Designing a minibinder against a small lipoprotein

This site on a lipoprotein poses a mixed chemical problem. Its β-strands and loops display greasy side chains among polar ones, along with exposed backbone groups, so a binder has to cover the hydrophobic parts without leaving polar atoms buried and unpaired. Every structure and binding outcome here was computed, and none was measured.

Target sequence: MKKLLVIAALLSLTACSKVSIENYEKISVGMEKAELEKVLGSADSCEEKTLHTNCVWGNESKNITVTLVSDRVTLFSKKGL

Starting design, a 70-residue minibinder with two helices joined by a loop: EEEEEEEEDIIIEVIKTIADIIEEAIKKVRRALRDGRSPREILRELREVIAALAINMKRLLENLEEEEED

Computed backbone of the complex, before any changes:
């Protein structure tokens, strides 16, 4: 059982394969975070501030960045795609 | 003809979505003030949220203008 949890965690590290222009084009303002994560997978990092959260998928050369207010997409941008 | 009505429905839906986001931000502002956070810092962050929404509205307008040219 614990080995399956480790394998699932490693597979999450490879979720960067969902960072693509096709998936970026599915994002819209007002989209809920749960729906966003169905499209892009779990965010690689999120920085929570007082009024909004910034989450990033991908790496410094190829990424999608999303700003969320109360778990709803407010701004999204791409790099390297 | 019907494209104009669909564009009007899309614009209304975008405005409703933006209004919902602003309303949620206001609720977070109320909580932050209750918790003793600086009003000046809260207003700076609120301005960033509003600027993000304005960027999205600008992008939407640019997309609509491109479709009309086609």
């Amino acid at each position: 059982m614990k080995k399956l949890l480790v394998i699932a965690a490693l597979l999450s590290l490879t979720a960067c394969s969902k960072v693509s222009i096709e998936n970026y084009e599915k994002i819209s303002v007002g989209m809920e975070k749960a729906e966003l994560e169905k499209v892009l997978g779990s965010a690689d990092s999120c920085e929570e501030k007082t009024l909004h959260t910034n989450c990033v998928w991908g790496n410094e050369s190829k990424n999608i960045t999303v700003t969320l207010v109360s778990d709803r997409v407010t701004l999204f941008s791409k790099k390297g795609l | 003809e019907e494209e104009e009505e669909e564009e009007e429905d899309i614009i209304i839906e975008v405005i409703k979505t933006i209004a919902d986001i602003i309303e949620e931000a206001i609720k977070k502002v109320r909580r932050a003030l209750r918790d003793g956070r600086s009003p000046r810092e809260i207003l700076r962050e609120l301005r960033e949220v509003i600027a993000a929404l304005a960027i999205n509205m600008k992008r939407l307008l640019e997309n609509l203008e491109e479709e009309e040219e086609d």

The starting design was the first lead, and each trial was built on and compared with the current lead. Mutations always refer to the binder, and target residues are marked as such.

Trial 1. E24D/R37S/N56Q changed three polar residues. E24 in helix 1 touched target S70, and R37 in the loop hydrogen-bonded to target T50. N56 in helix 2 lay against target V29 and L75 and bonded to the backbone of target T74. The combination was predicted to be about neutral for affinity and was not kept. D24 and Q56 retained the packing, but both hydrogen bonds disappeared, suggesting that neither was indispensable in this design.

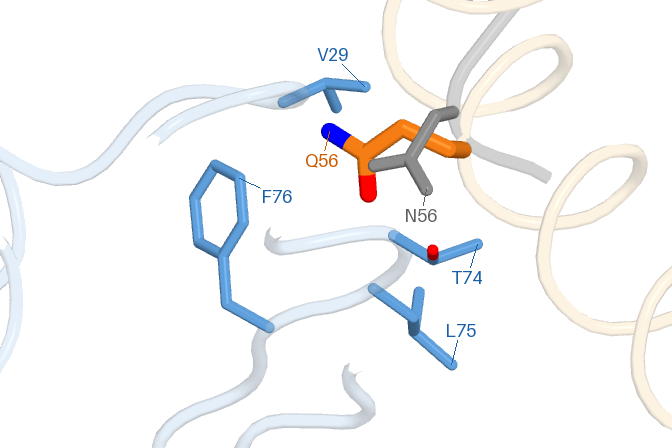
N56Q near target V29, T74, L75 and F76, with the old side chain gray, the new one orange and target residues blue. In every panel, a dashed line is a polar contact in that particular model; the description keeps to bonds found in a majority of the models.

Trial 2. In V14Q/V49I, V14 in helix 1 had no consistent target contact, while V49 in helix 2 rested on target H52 and V69. The predicted interface was better, and this became the current lead. I49 also reached target L51, although binder L46 lost its contact there, and Q14 made no stable contact. Isoleucine's extra carbon plausibly filled the hydrophobic patch better, but the two mutations were not tested separately.

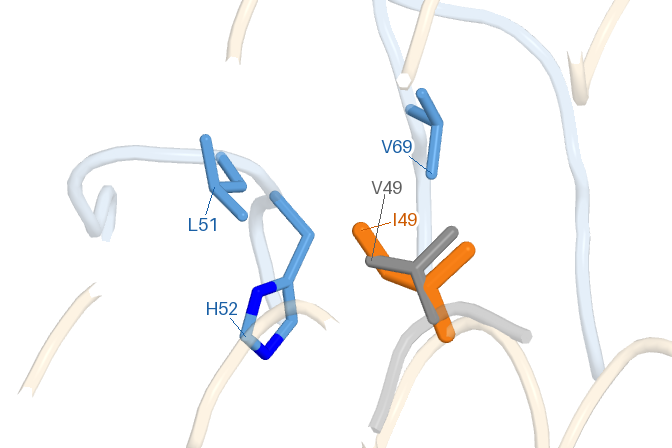
V49I beside target L51, H52 and V69.

Trial 3. T17E/R37M/E45Y altered T17, which sat on target V29 from helix 1, and R37, which now only grazed target T50. It also replaced E45 in helix 2, which lay along target K49 to H52, hydrogen-bonding to the backbone of T50, L51 and H52 and to the H52 side chain. With these in place, predicted binding fell sharply, and no reliable binding mode emerged. Tyrosine could hardly reproduce a carboxylate's network, though a new charge beside target V29 may also have hurt.

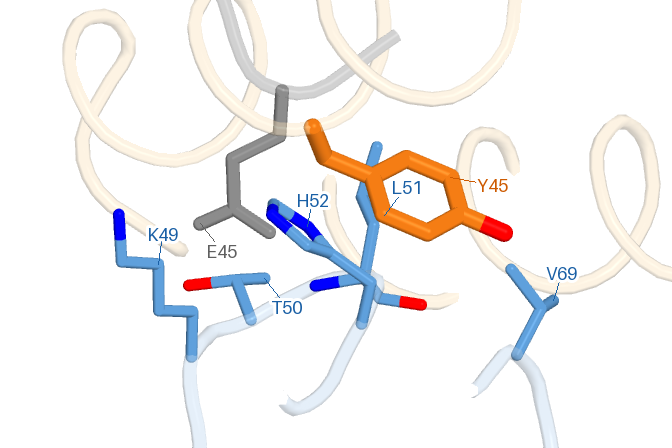
E45Y, overlaid on the earlier design's pose, with target K49, T50, L51 and H52.

Trial 4. The binder was changed by I21K alone, at a helix 1 position that leaned on target V69 and T74. What followed was a large predicted loss of binding, with no trustworthy placement on the target. Burying lysine's charge against this largely nonpolar surface was probably too costly.

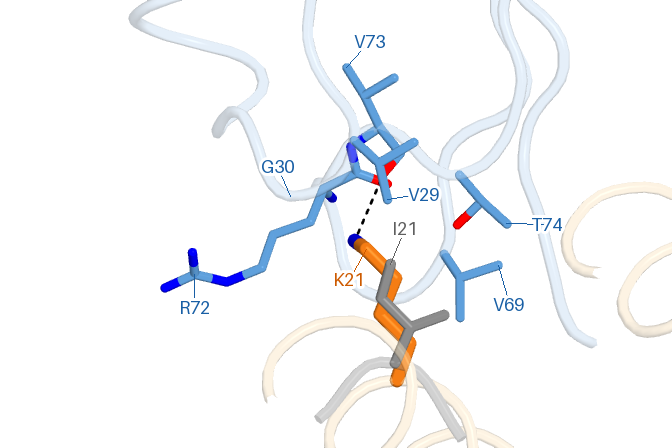
I21K among target V29, V69, R72 and T74.

Trial 5. I42F/E48R modified helix 2, where I42 brushed target L51 and E48 hydrogen-bonded to target H52. The pair seemed to diminish predicted affinity greatly, leaving the complex poorly defined. Arginine would put a positive charge near target K49, and phenylalanine might crowd L51. Either could have been responsible.

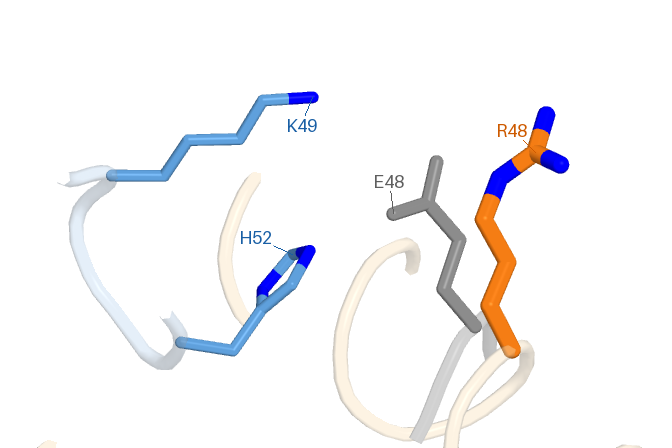
E48R, superimposed on the earlier design's pose, near target K49 and H52.

Trial 6. E24N/A52V replaced E24, next to target S70, and A52, which met target L75 from helix 2. These substitutions reduced predicted affinity, and the binder's position became uncertain. Branched valine may not fit where alanine approached the strand closely, though the lost charge at position 24 could also have mattered.

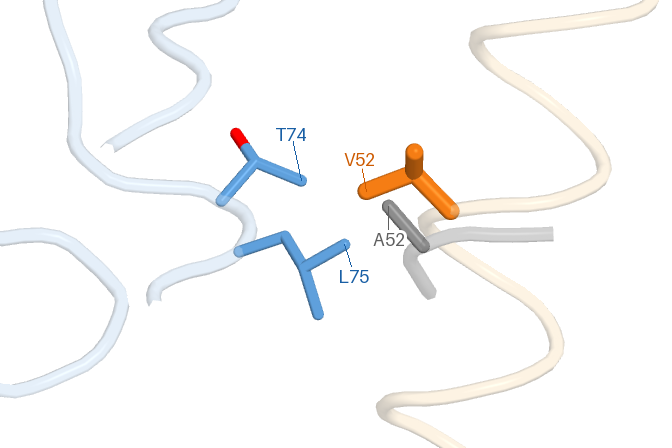
A52V next to target T74 and L75.

Trial 7. R37S was tried alone, shortening the loop residue that skimmed target T50. The predicted interface was about equal to that of the current lead, which stayed. Serine made similarly faint contact, so arginine's length and charge apparently contributed little.

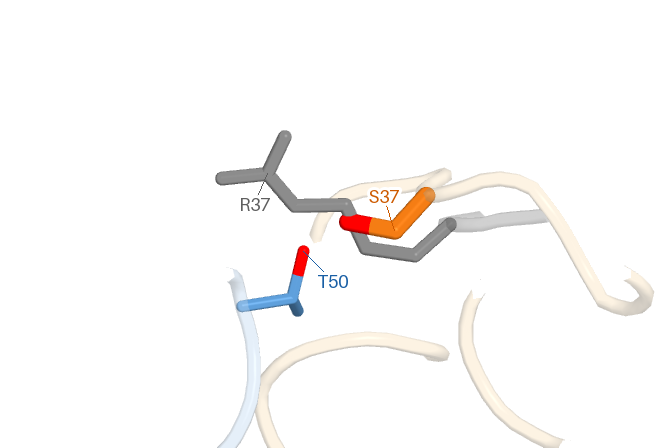
R37S near target T50.

Trial 8. A25K/E48K put lysines at A25 in helix 1, marginally touching target V69, and at E48, the partner of target H52. With both present, predicted binding dropped steeply, and no dependable pose was found. This second charge reversal at position 48 again suggested repulsion from target K49, but a long lysine at position 25 might simply have lacked room.

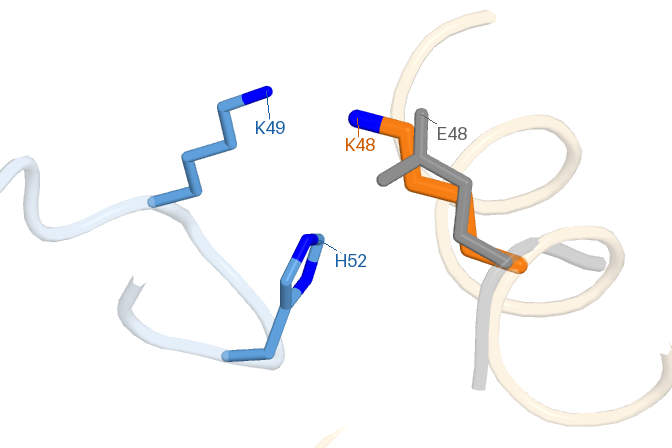
E48K, laid over the earlier design's pose, with target K49 and H52.

Trial 9. I42V/I49Y/N56S changed three helix 2 residues. I42 grazed target L51, I49 nestled against target L51, H52 and V69, and N56 touched target V29 while bonding to the target T74 backbone. The predicted consequence was severe impairment, without a credible docked arrangement. An oversized tyrosine in the middle of the interface was a plausible cause, although it was not isolated.

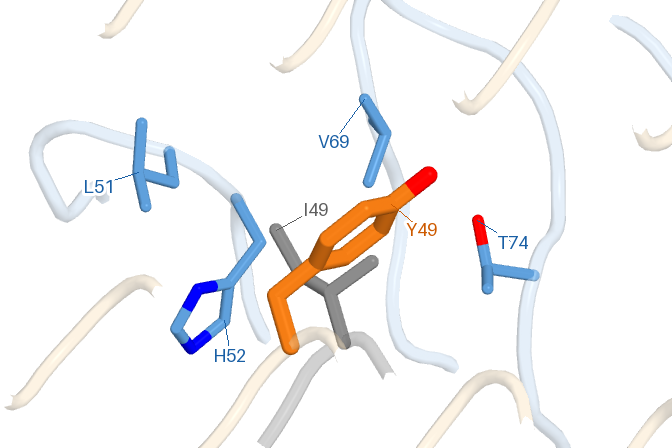
I49Y among target L51, H52, V69 and T74.

Trial 10. I21T placed a smaller, more polar residue at the position contacting target V69 and T74. It seemed to leave predicted affinity intact, and the lead kept I21. Threonine held both contacts. Unlike lysine, it is uncharged and β-branched like isoleucine, so compact shape and neutrality may matter more here than sheer hydrophobicity.

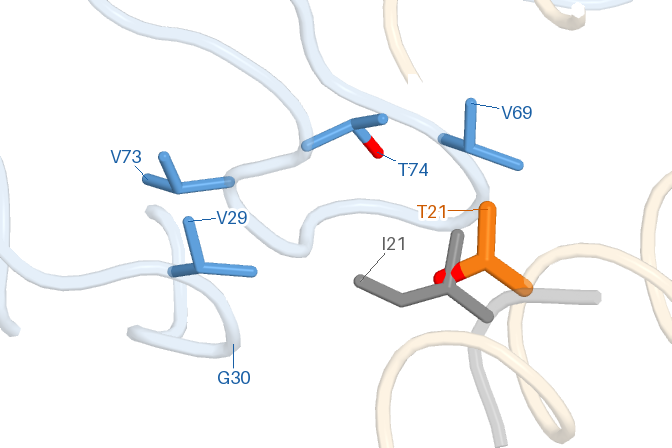
I21T facing target V29, V69 and T74.

Trial 11. V29A/E45R trimmed binder V29, which touched target L51 from helix 1, and reversed the charge of E45, the hydrogen-bond partner of the target's T50 to H52 loop. The substitutions greatly reduced predicted affinity, and the binder had no well-defined position. Arginine cannot accept hydrogen bonds from backbone NH groups as glutamate does, a likely problem, although lost packing at position 29 could have added to it.

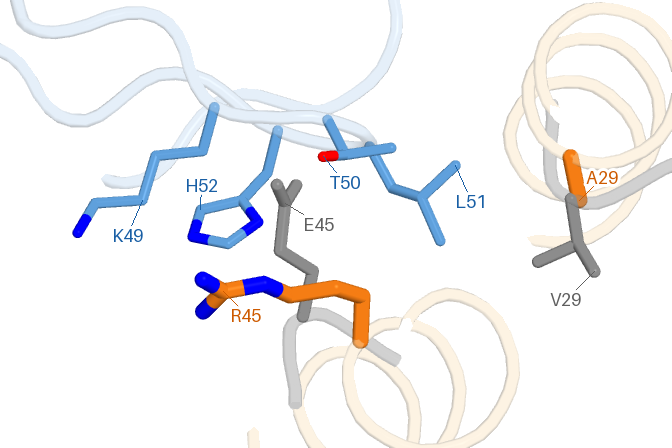
V29A/E45R with target K49, T50, L51 and H52.

Trial 12. In I21Y/K28D/I55M, the original residues contacted target V69 and T74 (I21), target L51 (K28, helix 1) and target L75 (I55, helix 2). The predicted interface was far worse than the current lead's, and its geometry was unreliable. Tyrosine may have been too bulky for position 21, while aspartate lacks the hydrocarbon stretch that lysine can lay against leucine. Their effects could not be separated from that of I55M.

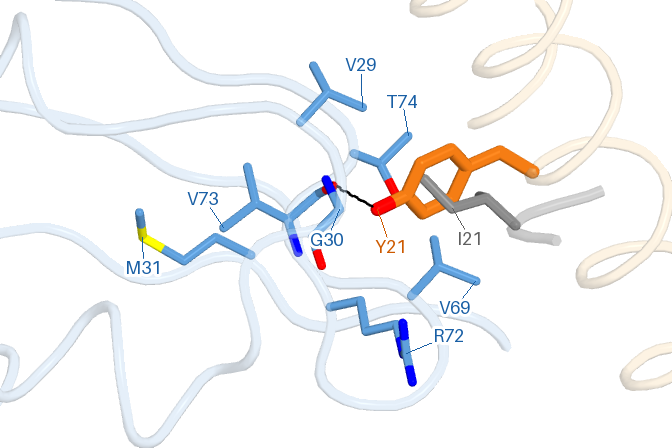
I21Y surrounded by target V29, V69, R72 and T74.

Trial 13. I21E/V29L/L53P changed I21 on target V69 and T74, binder V29 on target L51, and L53 in helix 2 on target T74. With this trio, predicted binding fell heavily, and no convincing complex formed. Glutamate would bury a charge at position 21 and proline tends to break helices, so there were at least two possible causes.

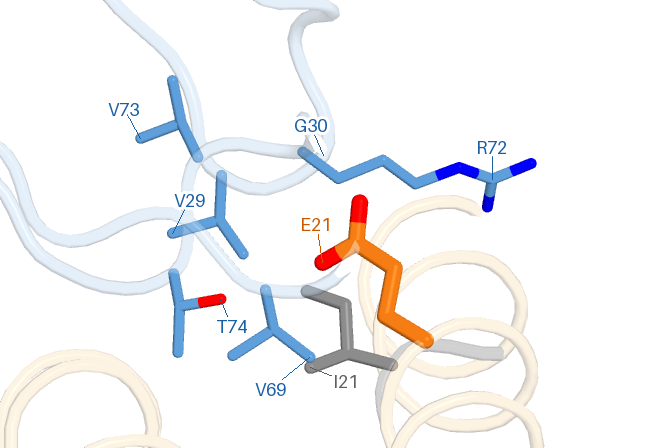
I21E, placed on the earlier design's pose, near target V29, V69, R72 and T74.

Trial 14. The binder was changed by I10Y/R37H/N63K. Neither I10 in helix 1 nor N63 in helix 2 touched the target consistently, and R37 only just reached target T50. Predicted binding was enhanced, making this the current lead. H37 settled against target T50, while Y10 and K63 made no lasting contacts. The ring's packing may have helped, but indirect effects from the other two mutations were equally possible.

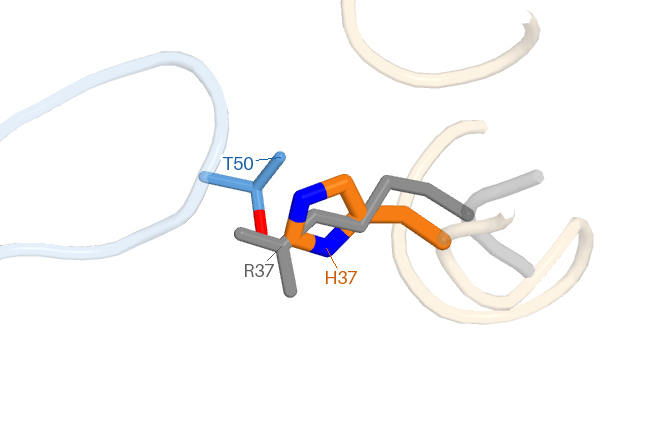
R37H beside target T50.

Trial 15. I49A cut back the side chain spanning target L51, H52 and V69. It seemed to diminish predicted affinity. Alanine retained only V69, and the binder appeared to shift: I21 exchanged target T74 for R72, K28 left target L51 for a salt bridge with target D71, A25 gained a backbone hydrogen bond with target S70, and H37 lost target T50. The new polar contacts apparently could not make up for the missing hydrophobic bulk.

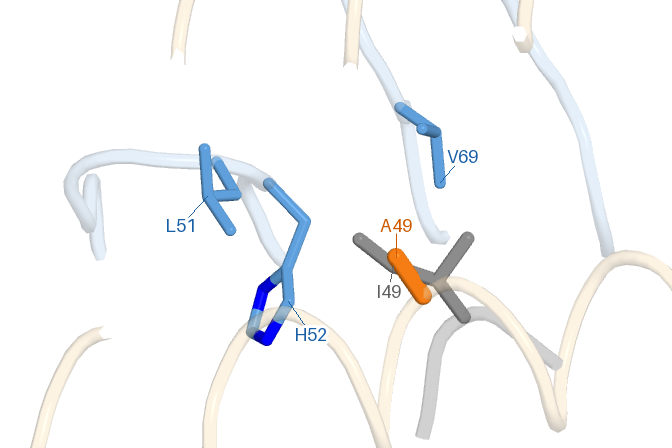
I49A facing target L51, H52 and V69.

Trial 16. K28I/E48D replaced K28, lying on target L51, and E48, which in this lead formed a salt bridge with target K49 and both packed against and hydrogen-bonded to target H52. The pair was roughly neutral for predicted affinity and was not adopted. I28 touched target L51 and S70, whereas the shorter D48 scarcely reached H52. A gain may have offset a loss, or the salt bridge may have been dispensable provided the charge was not reversed.

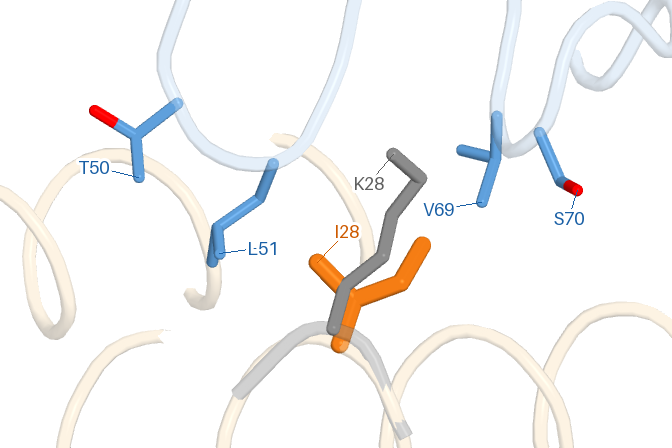
K28I with target T50, L51, V69 and S70.

Trial 17. K28Y put an aromatic ring in place of the lysine resting on target L51. The predicted interface was worse than that of the current lead. Yet tyrosine kept L51 and added packing and a hydrogen bond with target S70, so the contacts did not explain the decline.

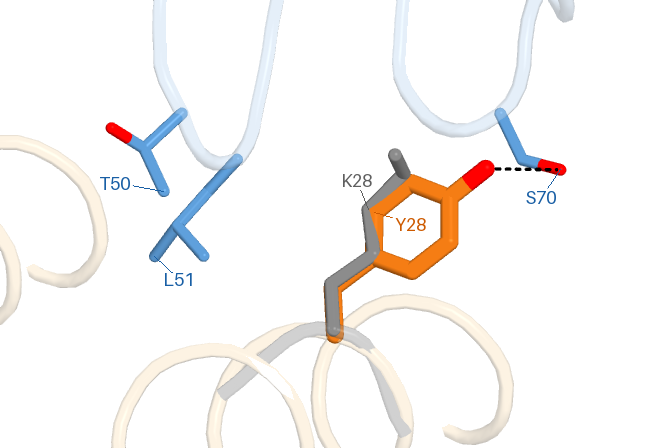
K28Y near target T50, L51 and S70.

Trial 18. N56S shortened the residue that touched target V29 and hydrogen-bonded to the target T74 backbone. With serine in place, predicted binding rose substantially, and this became the current lead. S56 gave up target V29 but kept the hydrogen bond, while binder I42 now packed against target T50 and L51. The smaller side chain may have let helix 2 seat better. The same mutation had appeared in trial 9, where its companions probably masked the benefit.

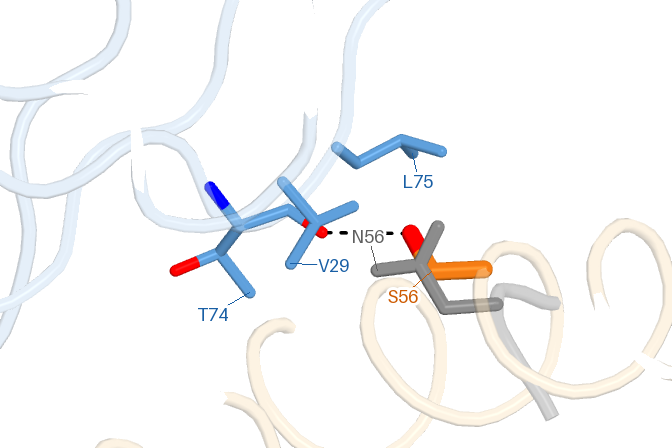
N56S with target V29, T74 and L75.

The best design overall came from trial 18 and carried I10Y/V14Q/R37H/V49I/N56S/N63K. It was predicted to bind far better than the start, with a confidently modelled interface in which Q14 also hydrogen-bonded to the backbone of target V29.

Final sequence: EEEEEEEEDYIIEQIKTIADIIEEAIKKVRRALRDGHSPREILRELREIIAALAISMKRLLEKLEEEEED

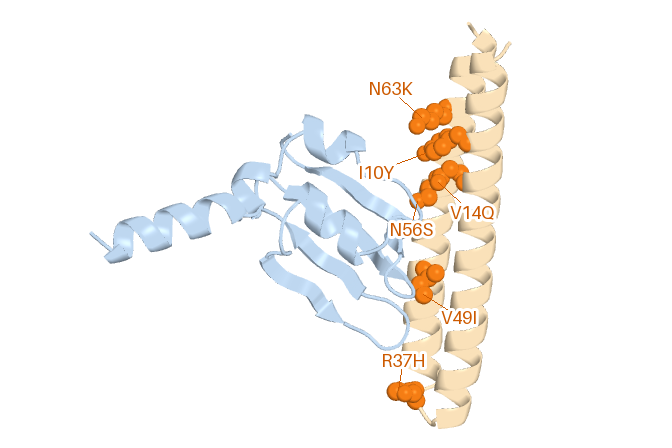
The final complex, with the target pale blue, the binder pale orange and side chains that differ from the start as orange spheres.

For this target, the predictions favor moderately sized side chains over the hydrophobic patch: isoleucine at binder position 49 against target L51, H52 and V69, and a compact, uncharged isoleucine or threonine at 21 against target V69 and T74. Binder V29 and I42 helped cover target L51, while A52, L53 and I55 lined target T74 and L75.

On the polar side, they favor a small serine at 56, bonded to the target T74 backbone, and acidic residues at 45 and 48 facing the target's K49 to H52 loop, although the evidence for those two came only from combined mutations. R59 supplied another backbone bond, to target F76, but was never varied. The clearest things to avoid are lysine at 21, alanine at 49 and tyrosine at 28. More tentatively, the predictions disfavor positive charge at 45 or 48, large rings at 21, 45 or 49, and proline within helix 2.